# Editing a nanobody against a cold-shock protein

The target is a cold-shock protein from Alphaproteobacteria.

Target sequence: MPIGKVKFFNIDKGYGFIAPEDGGNDSFVHISAVERAGMTTLQTDQRVSYDIENDQRGKASAVNLQSV

Starting nanobody, numbered sequentially along the chain: QVQLVETGGGLVQAGGSLRLSCAASGRLFRYYSMAWFRQAPGTEREFVALIKADGTIYYADSVKGRFVISRDNDKNMAYLQMNSLKSEDTAIYYCGADHAEPGDILTGPDEYAYWGQGTQVTVSS

A model of the two together, with the target as the first chain:
Amino acid sequence: MPIGKVKFFNIDKGYGFIAPEDGGNDSFVHISAVERAGMTTLQTDQRVSYDIENDQRGKASAVNLQSV
Amino acid sequence: QVQLVETGGGLVQAGGSLRLSCAASGRLFRYYSMAWFRQAPGTEREFVALIKADGTIYYADSVKGRFVISRDNDKNMAYLQMNSLKSEDTAIYYCGADHAEPGDILTGPDEYAYWGQGTQVTVSS
């Protein structure tokens, strides 16, 4: 299960990015995944575990978020 | 979760107009991209129009200049104004919703997580 730090989360636009701890590409995170995890927002540098979910275009997003 | 319900379909003469509505549930509507697709018998769902959360709009070439997509975030509604209707516009119209990264264009039906049950539009000659 990947672990990363929140790069930023823009609550007004409803999205942000998570930078994986071990390097590689940032993961897009939508406010719907934040709410499913029981949170209202994410803080810059917040450490989270997450899964990567791909859509049909191969675009990845972070789901199943948990603070660590 | 978002539930979607389409209304406004019906029978119309060629050259006429209809306005479709899509009512969405939930408080996160403003953060979703909304789209209309259509499906005629024996075909796959065909992209018609989308409006992203940031207001960016795309149309299929076959409907440009005739159809107008819009949304009302306060009412949790998306709309499709269909003008100058042709017999080839006859189909079941579906409202879809999903999120997108900045810059993404969601024109494939498999890219949408939520769908309504559809509303029939029939254009007679």

All structures here are computed, as is every judgment that an edit strengthens, weakens or preserves binding; nothing is measured.

## H99Y

The first variant, H99Y in the binder's CDR3, is predicted to be neutral for binding. The histidine rests against the target's F28 and H30. Tyrosine keeps those contacts and adds hydrogen bonds, from its backbone to target R57 and also to target S61, but the binder's E111 loses its salt bridge to R57. The gains and the loss may cancel. The starting design remains the incumbent, the best design so far.

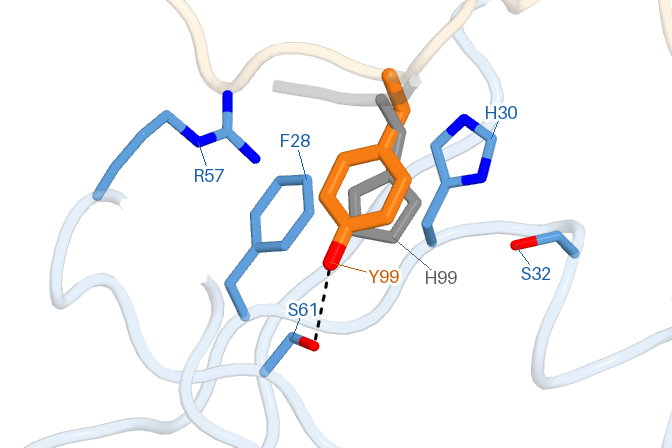
H99Y near target F28, H30, R57 and S61, with the old side chain gray, the new one orange and target residues blue. Here and below, any dashes link polar atoms that lie close in one sampled model; the text goes by what most predictions agree on, which may be fewer bonds.

## Y31L+I105L+D110E

When Y31L+I105L+D110E is introduced into the incumbent, predicted binding weakens. In CDR1, binder Y31 lies against target K13, G14 and I31 and hydrogen-bonds to the backbone of I11, while its own backbone bonds to target H30. In CDR3, I105 grazes target R57 and D110 meets target Q56.

The variant cannot be placed reliably on the target, so there are no new contacts to inspect. Losing the well-connected aromatic ring is a plausible cause, but the edits cannot be separated. All are dropped.

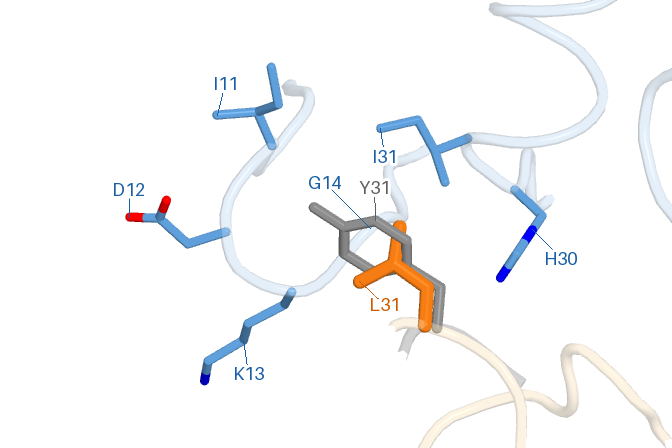
Y31L beside target I11, K13, G14, H30 and I31.

## Y31F+H99A+L106P

The Y31F+H99A+L106P variant is predicted to bind the target better. Binder F31 gives up the hydrogen bond to target I11 but keeps the ring contacts and the backbone bond to H30, so the hydroxyl appears dispensable. Binder A99 still touches target H30 but no longer reaches F28. At binder position 106, leucine brushed target R57, whereas proline makes no lasting contact.

Elsewhere, binder P102 gains contact with target F28, and binder D104 settles against target K59. CDR3 may be seating itself differently, though no single edit can take the credit. This variant becomes the incumbent.

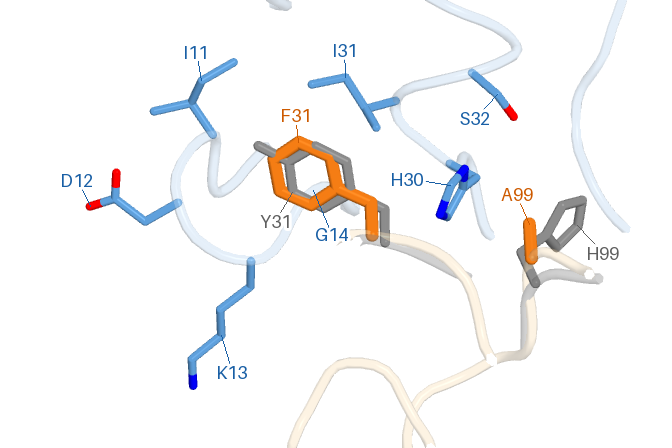
Y31F and H99A with target I11, K13, G14, H30, I31 and S32.

## F31L+D104T+D110P

With F31L+D104T+D110P, predicted affinity sinks far below the incumbent's, and no trustworthy model of the complex emerges. On the binder, the edits remove the ring that lies against target K13, G14 and I31, the acid that pairs with target K59, and the aspartate that now hydrogen-bonds to target Q56. Any of these losses could matter. Leucine at 31 has again appeared in a poorer variant, but again in company. The incumbent stays.

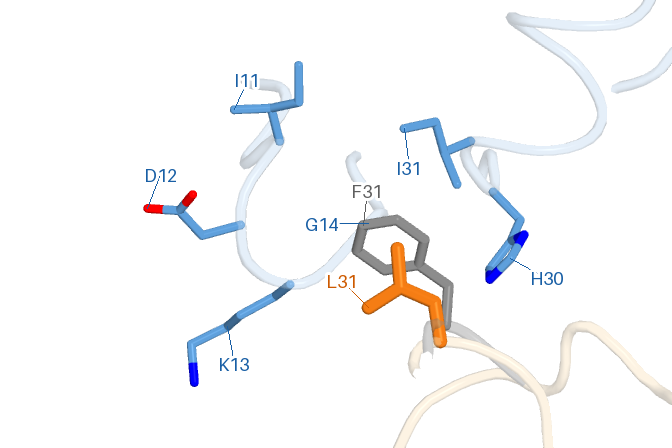
F31L beside target I11, K13, G14, H30 and I31.

## S33L

The computed verdict on S33L, in CDR1, is strongly stabilizing for binding. Neither serine nor leucine at this binder position holds a contact with the target, so contacts do not explain the gain. A larger hydrophobic side chain might fill space within the nanobody and steady its binding loops, but that is conjecture. S33L is carried forward into the new incumbent.

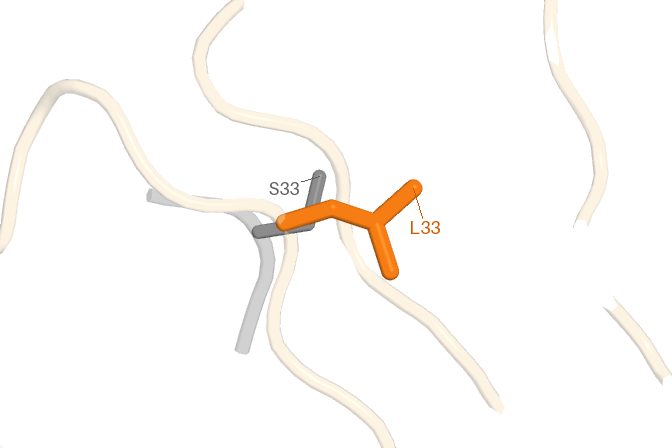
S33L, with no target residue close enough to be drawn.

## D98H

Introducing D98H into the binder's CDR3 leaves predicted binding essentially unchanged. Neither side chain engages the target consistently, which may be why the negative charge can go at little cost. Distance from the target is a poor guide on its own, however, since position 33 also lacks contacts. The incumbent keeps D98.

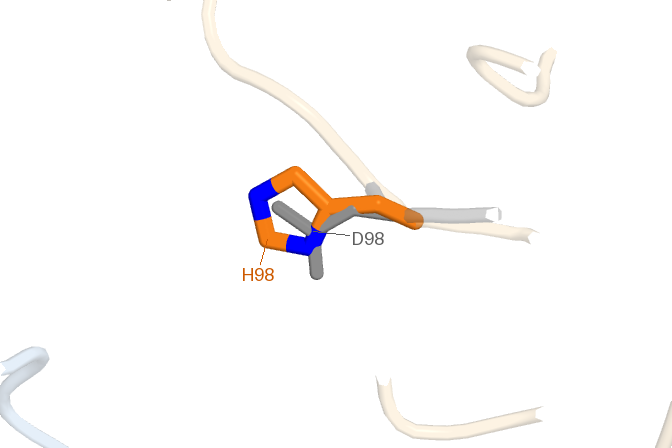
D98H, with no target residue near enough to appear.

## L28Y

The L28Y variant is expected to bind much worse. Binder L28, in CDR1, nestles against I31, S32 and E35 on the target's helix. Tyrosine still reaches I31 and E35 but loses S32. A compact, branched side chain seems to fit this surface better than a long, flat ring, although that modest contact change may not account for so large a drop. L28 is retained.

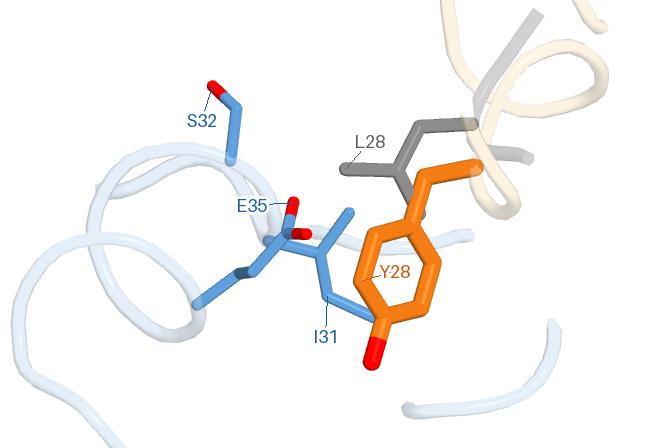
L28Y against target I31, S32 and E35.

## D104E

D104E lowers predicted affinity below the incumbent's. Binder D104, in CDR3, lies against target K59 and forms a salt bridge with it, whereas glutamate only skims that lysine. The charge is the same, so the likely problem is geometry: an extra methylene moves the carboxylate and gives it more freedom to wander. The aspartate stays.

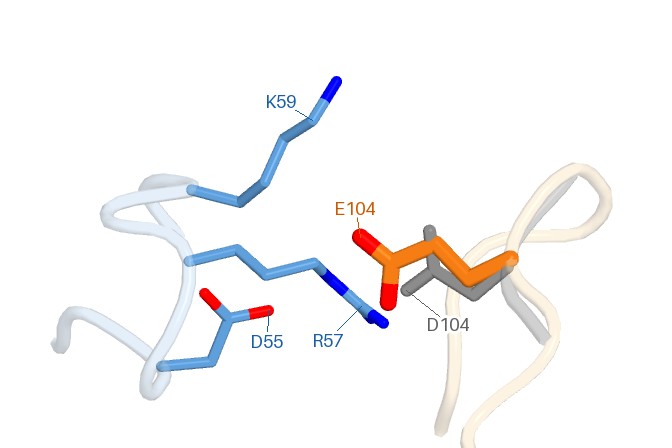
D104E near target D55, R57 and K59.

## L28F+F31W+G108S

L28F+F31W+G108S is predicted to be strongly destabilizing for binding. The variant has no dependable docked structure. It enlarges both binder L28, on the target's helix, and binder F31, beside target K13, G14 and I31; G108 in CDR3 had no regular target contact. Crowding in CDR1 would agree with the L28Y result, but glycine can also permit loop conformations that serine disfavors. The cause is unresolved, and none of the edits is kept.

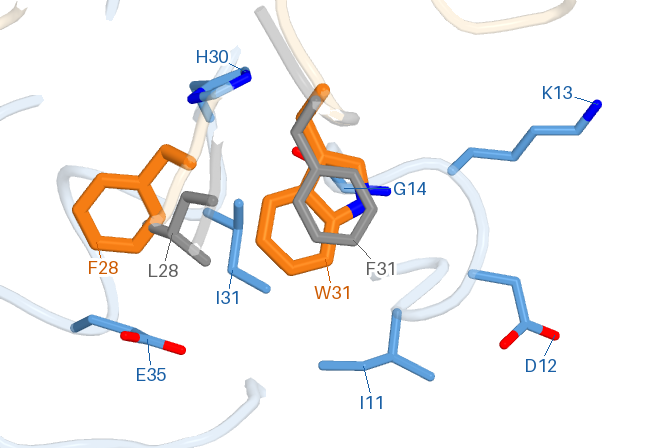
F31W and L28F with target K13, G14, H30, I31 and E35.

## E111G

When E111G is made in the incumbent, modelled binding improves. Binder E111, in CDR3, leans on target R57 and forms a salt bridge to it, while glycine has only glancing contact with D55 and R57.

Why would deleting a salt bridge help? Such pairs must repay the cost of shedding water, and this one sits near the target's acidic D55. Also, in the resulting model, binder D104 pairs with R57 as well as K59, so the arginine still has a partner. Either effect might contribute. This variant becomes the incumbent.

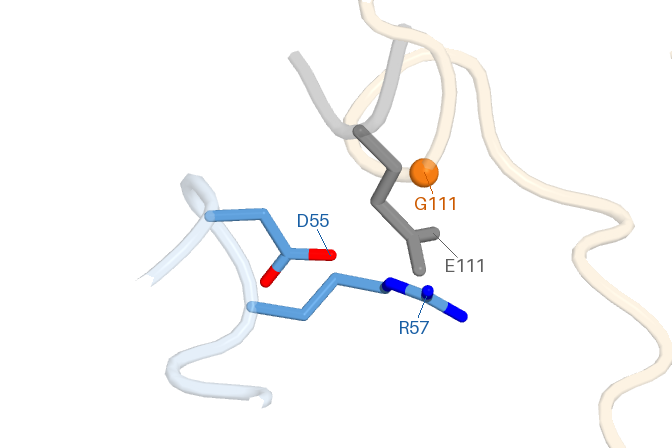
E111G near target D55 and R57.

## P102L

The P102L variant is predicted to bind far worse. Proline and leucine at this CDR3 position both lie against target Y15, so the contacts alone do not explain the loss. Proline restricts the backbone and stacks well on aromatic rings, and leucine may reach the same partner without holding the binder's loop in shape. P102 stays.

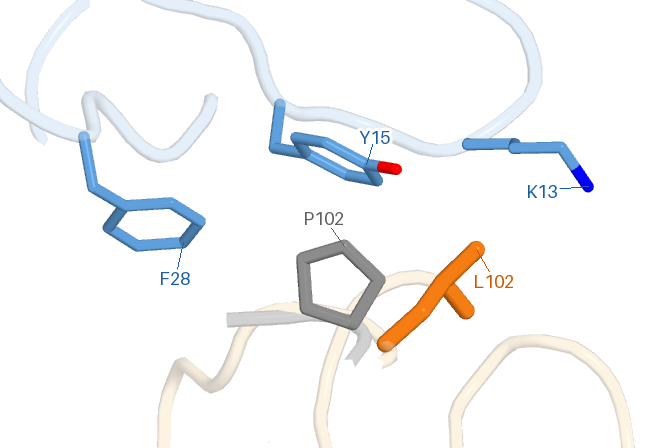
P102L beside target K13, Y15 and F28.

## Y32L

With Y32L, expected affinity falls well below the incumbent's. Binder Y32, in CDR1, sits against target H30, which leucine scarcely reaches. A broad aromatic ring probably covers the histidine in a way that a shorter, branched side chain cannot. Compare binder position 28, where the opposite swap is also costly: each site appears to have its own shape preference. Y32 is kept.

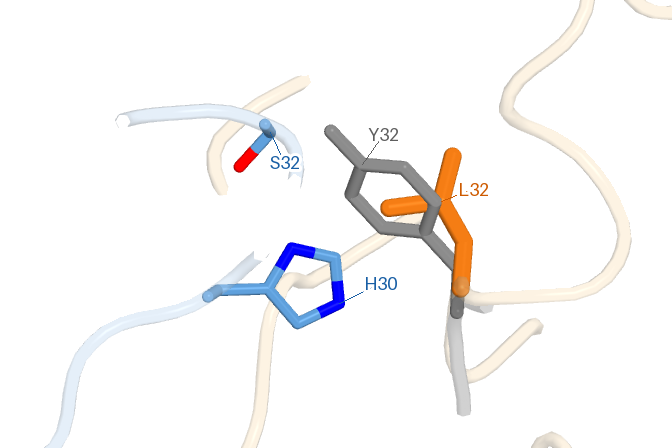
Y32L near target H30 and S32.

## A100G

A100G, in the binder's CDR3, is computed to be destabilizing for binding. Alanine and glycine both make only marginal contact with target F28, so the contacts offer little explanation. Glycine allows more backbone conformations, which could make the loop costlier to order on binding. The incumbent keeps its alanine.

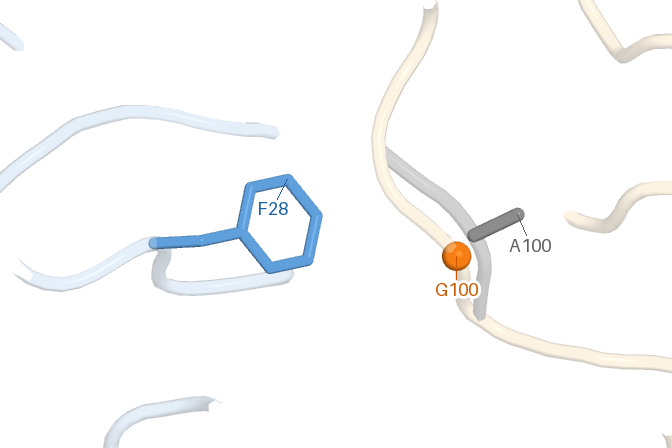
A100G near target F28.

## D104E in the G111 background

When D104E is introduced into the present incumbent, predicted binding weakens sharply. Binder D104 now bridges both R57 and K59 of the target. Glutamate keeps the R57 bridge and still touches K59, but loses its charge pairing with the lysine and comes near the target's negative D55.

Binder D98 gains a salt bridge to R57, and the backbone of binder D110 hydrogen-bonds to it, yet these evidently do not compensate. In both backgrounds the longer acid loses the K59 bridge, which suggests that reach matters. D104 stays.

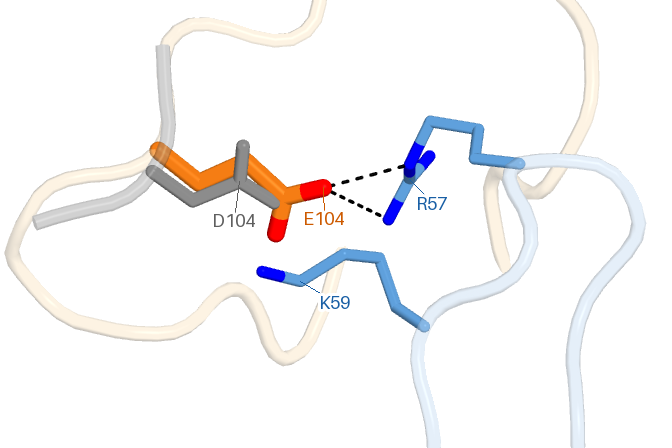
D104E with target R57 and K59.

## K52N+P106V+G111E

The K52N+P106V+G111E variant is predicted to bind about as well as the incumbent. Binder position 52, in CDR2, has no persistent target contact with either residue, and valine at 106 brushes target R57 as proline now does. The restored binder E111 contacts target D55 and Q56 and hydrogen-bonds to the Q56 backbone, but brings its charge close to that of D55.

Binder E101 gains a salt bridge to target K59, while D104 loses its close fit against K59 and D110 its contact with Q56. These trades may balance, with each edit's share unknown. The incumbent is unchanged.

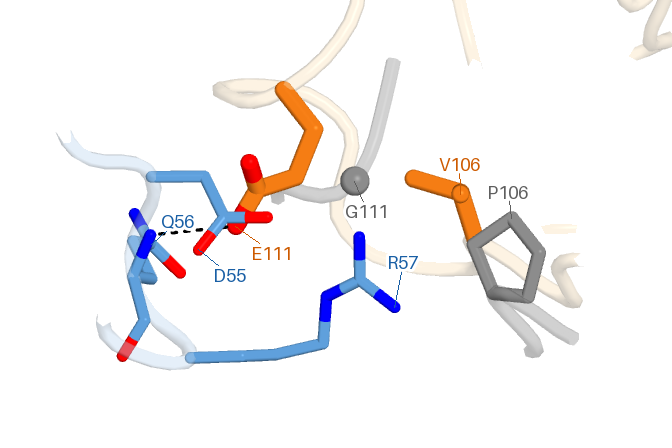
G111E and P106V near target D55, Q56 and R57.

## E101G

The E101G variant's predicted affinity drops far below the incumbent's. Binder E101 rests against target F28, presumably through the nonpolar stem of its side chain, whereas glycine only grazes F28 and K59.

The rest of CDR3 shifts too. Binder D98 and P106 engage target R57 and the A99 backbone bonds to target K59, but D104 loses its bridge to R57. The glutamate may both cover F28 and help position the loop. It is retained.

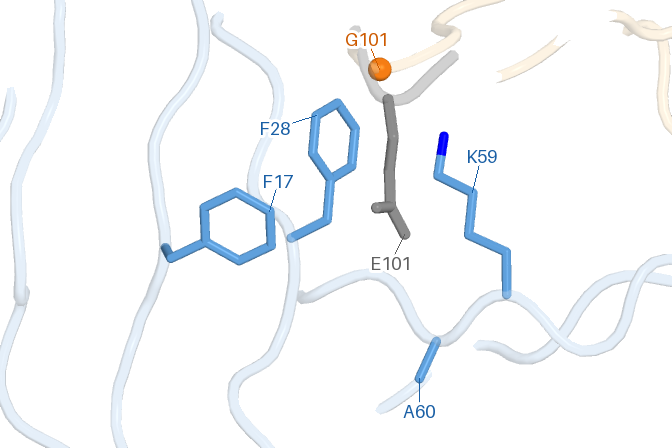
E101G near target F17, F28, K59 and A60.

## D104Y

The prediction for D104Y is strongly destabilizing for binding. Tyrosine at this binder position lies against target R57 and K59, but being uncharged it cannot replace aspartate's salt bridges to them. Together with the glutamate variants, this suggests the site needs both a negative charge and a short side chain. D104 remains.

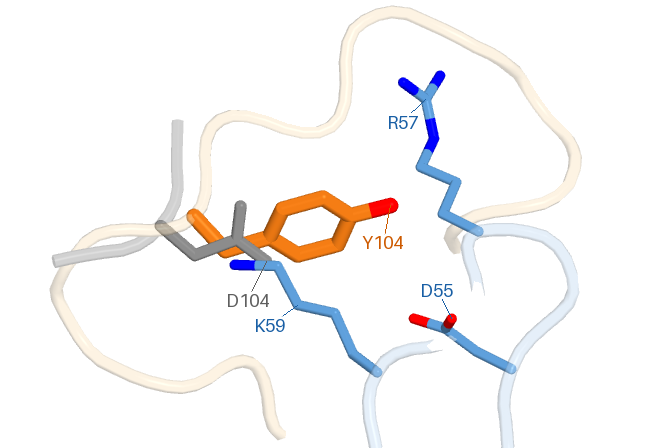
D104Y near target D55, R57 and K59.

## G111Y

Placing G111Y in the incumbent greatly weakens modelled binding. Tyrosine presses against target D55 and R57, which the binder's glycine hardly meets. More contact need not help: the ring may screen these charged residues from water without supplying a charged partner, or the loop may benefit from glycine's flexibility. G111 stays.

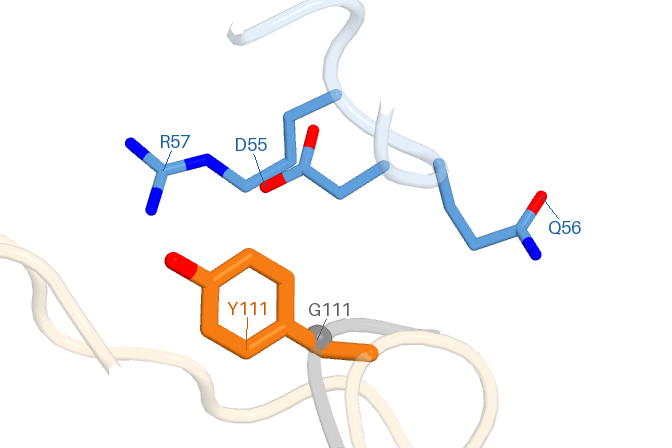
G111Y beside target D55, Q56 and R57.

## P106L

The P106L variant, which restores the binder's original leucine, is expected to bind worse. Leucine makes fuller contact with target R57 than proline does, and binder E101 gains a salt bridge to target K59, but binder D104 no longer fits as closely against that lysine. Proline may help shape the loop around D104. This single edit supports a role for L106P in the earlier combined gain, although the background has changed. P106 is kept.

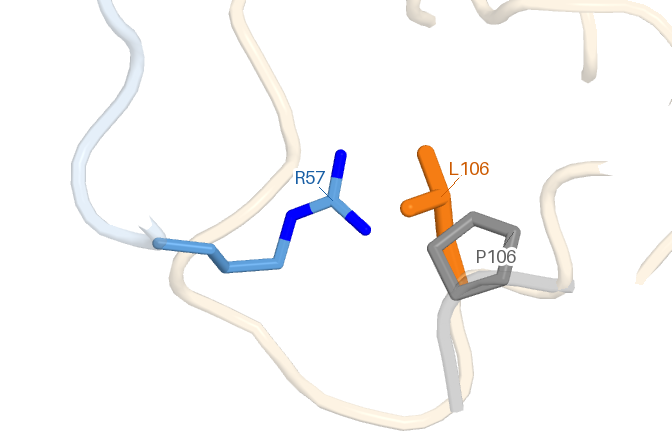
P106L beside target R57.

## The final design and what the target wants

The best design overall carries Y31F+S33L+H99A+L106P+E111G and is predicted to bind far better than the starting nanobody, with a confidently modelled interface.

Final sequence: QVQLVETGGGLVQAGGSLRLSCAASGRLFRFYLMAWFRQAPGTEREFVALIKADGTIYYADSVKGRFVISRDNDKNMAYLQMNSLKSEDTAIYYCGADAAEPGDIPTGPDGYAYWGQGTQVTVSS

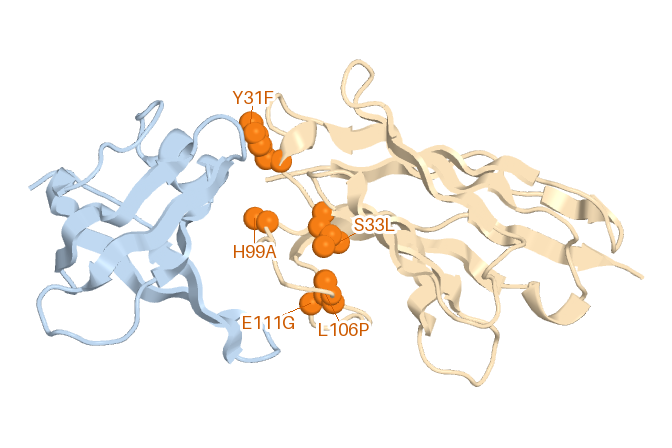
The final complex, with the target pale blue, the binder pale orange and side chains that differ from the start as orange spheres.

In CDR1, the predictions favor a compact leucine at binder position 28 against the target's helix, and tyrosine at 32 against target H30. Binder F31 covers target K13, G14 and I31; leucine and tryptophan there appear only in poorer combined variants, so the case against them is weaker. Binder R27 pairs with target E35, though it was never varied. Leucine at 33 is strongly favored despite making no direct contact.

In CDR3, the predictions favor binder E101 against target F28, P102 against target Y15, and above all a short acid, D104, pairing with target R57 and K59. Binder A99 and D110 touch target H30 and Q56, respectively, but their individual value is untested. A100, P106 and G111 are preferred to their single-edit alternatives, perhaps for their effects on the loop.

The predictions argue against an aromatic ring at binder position 28 or 111, leucine at 32, 102 or 106, glycine at 100 or 101, and a longer or uncharged side chain at 104. Throughout, they favor side chains of the right shape and reach over those that simply add contacts.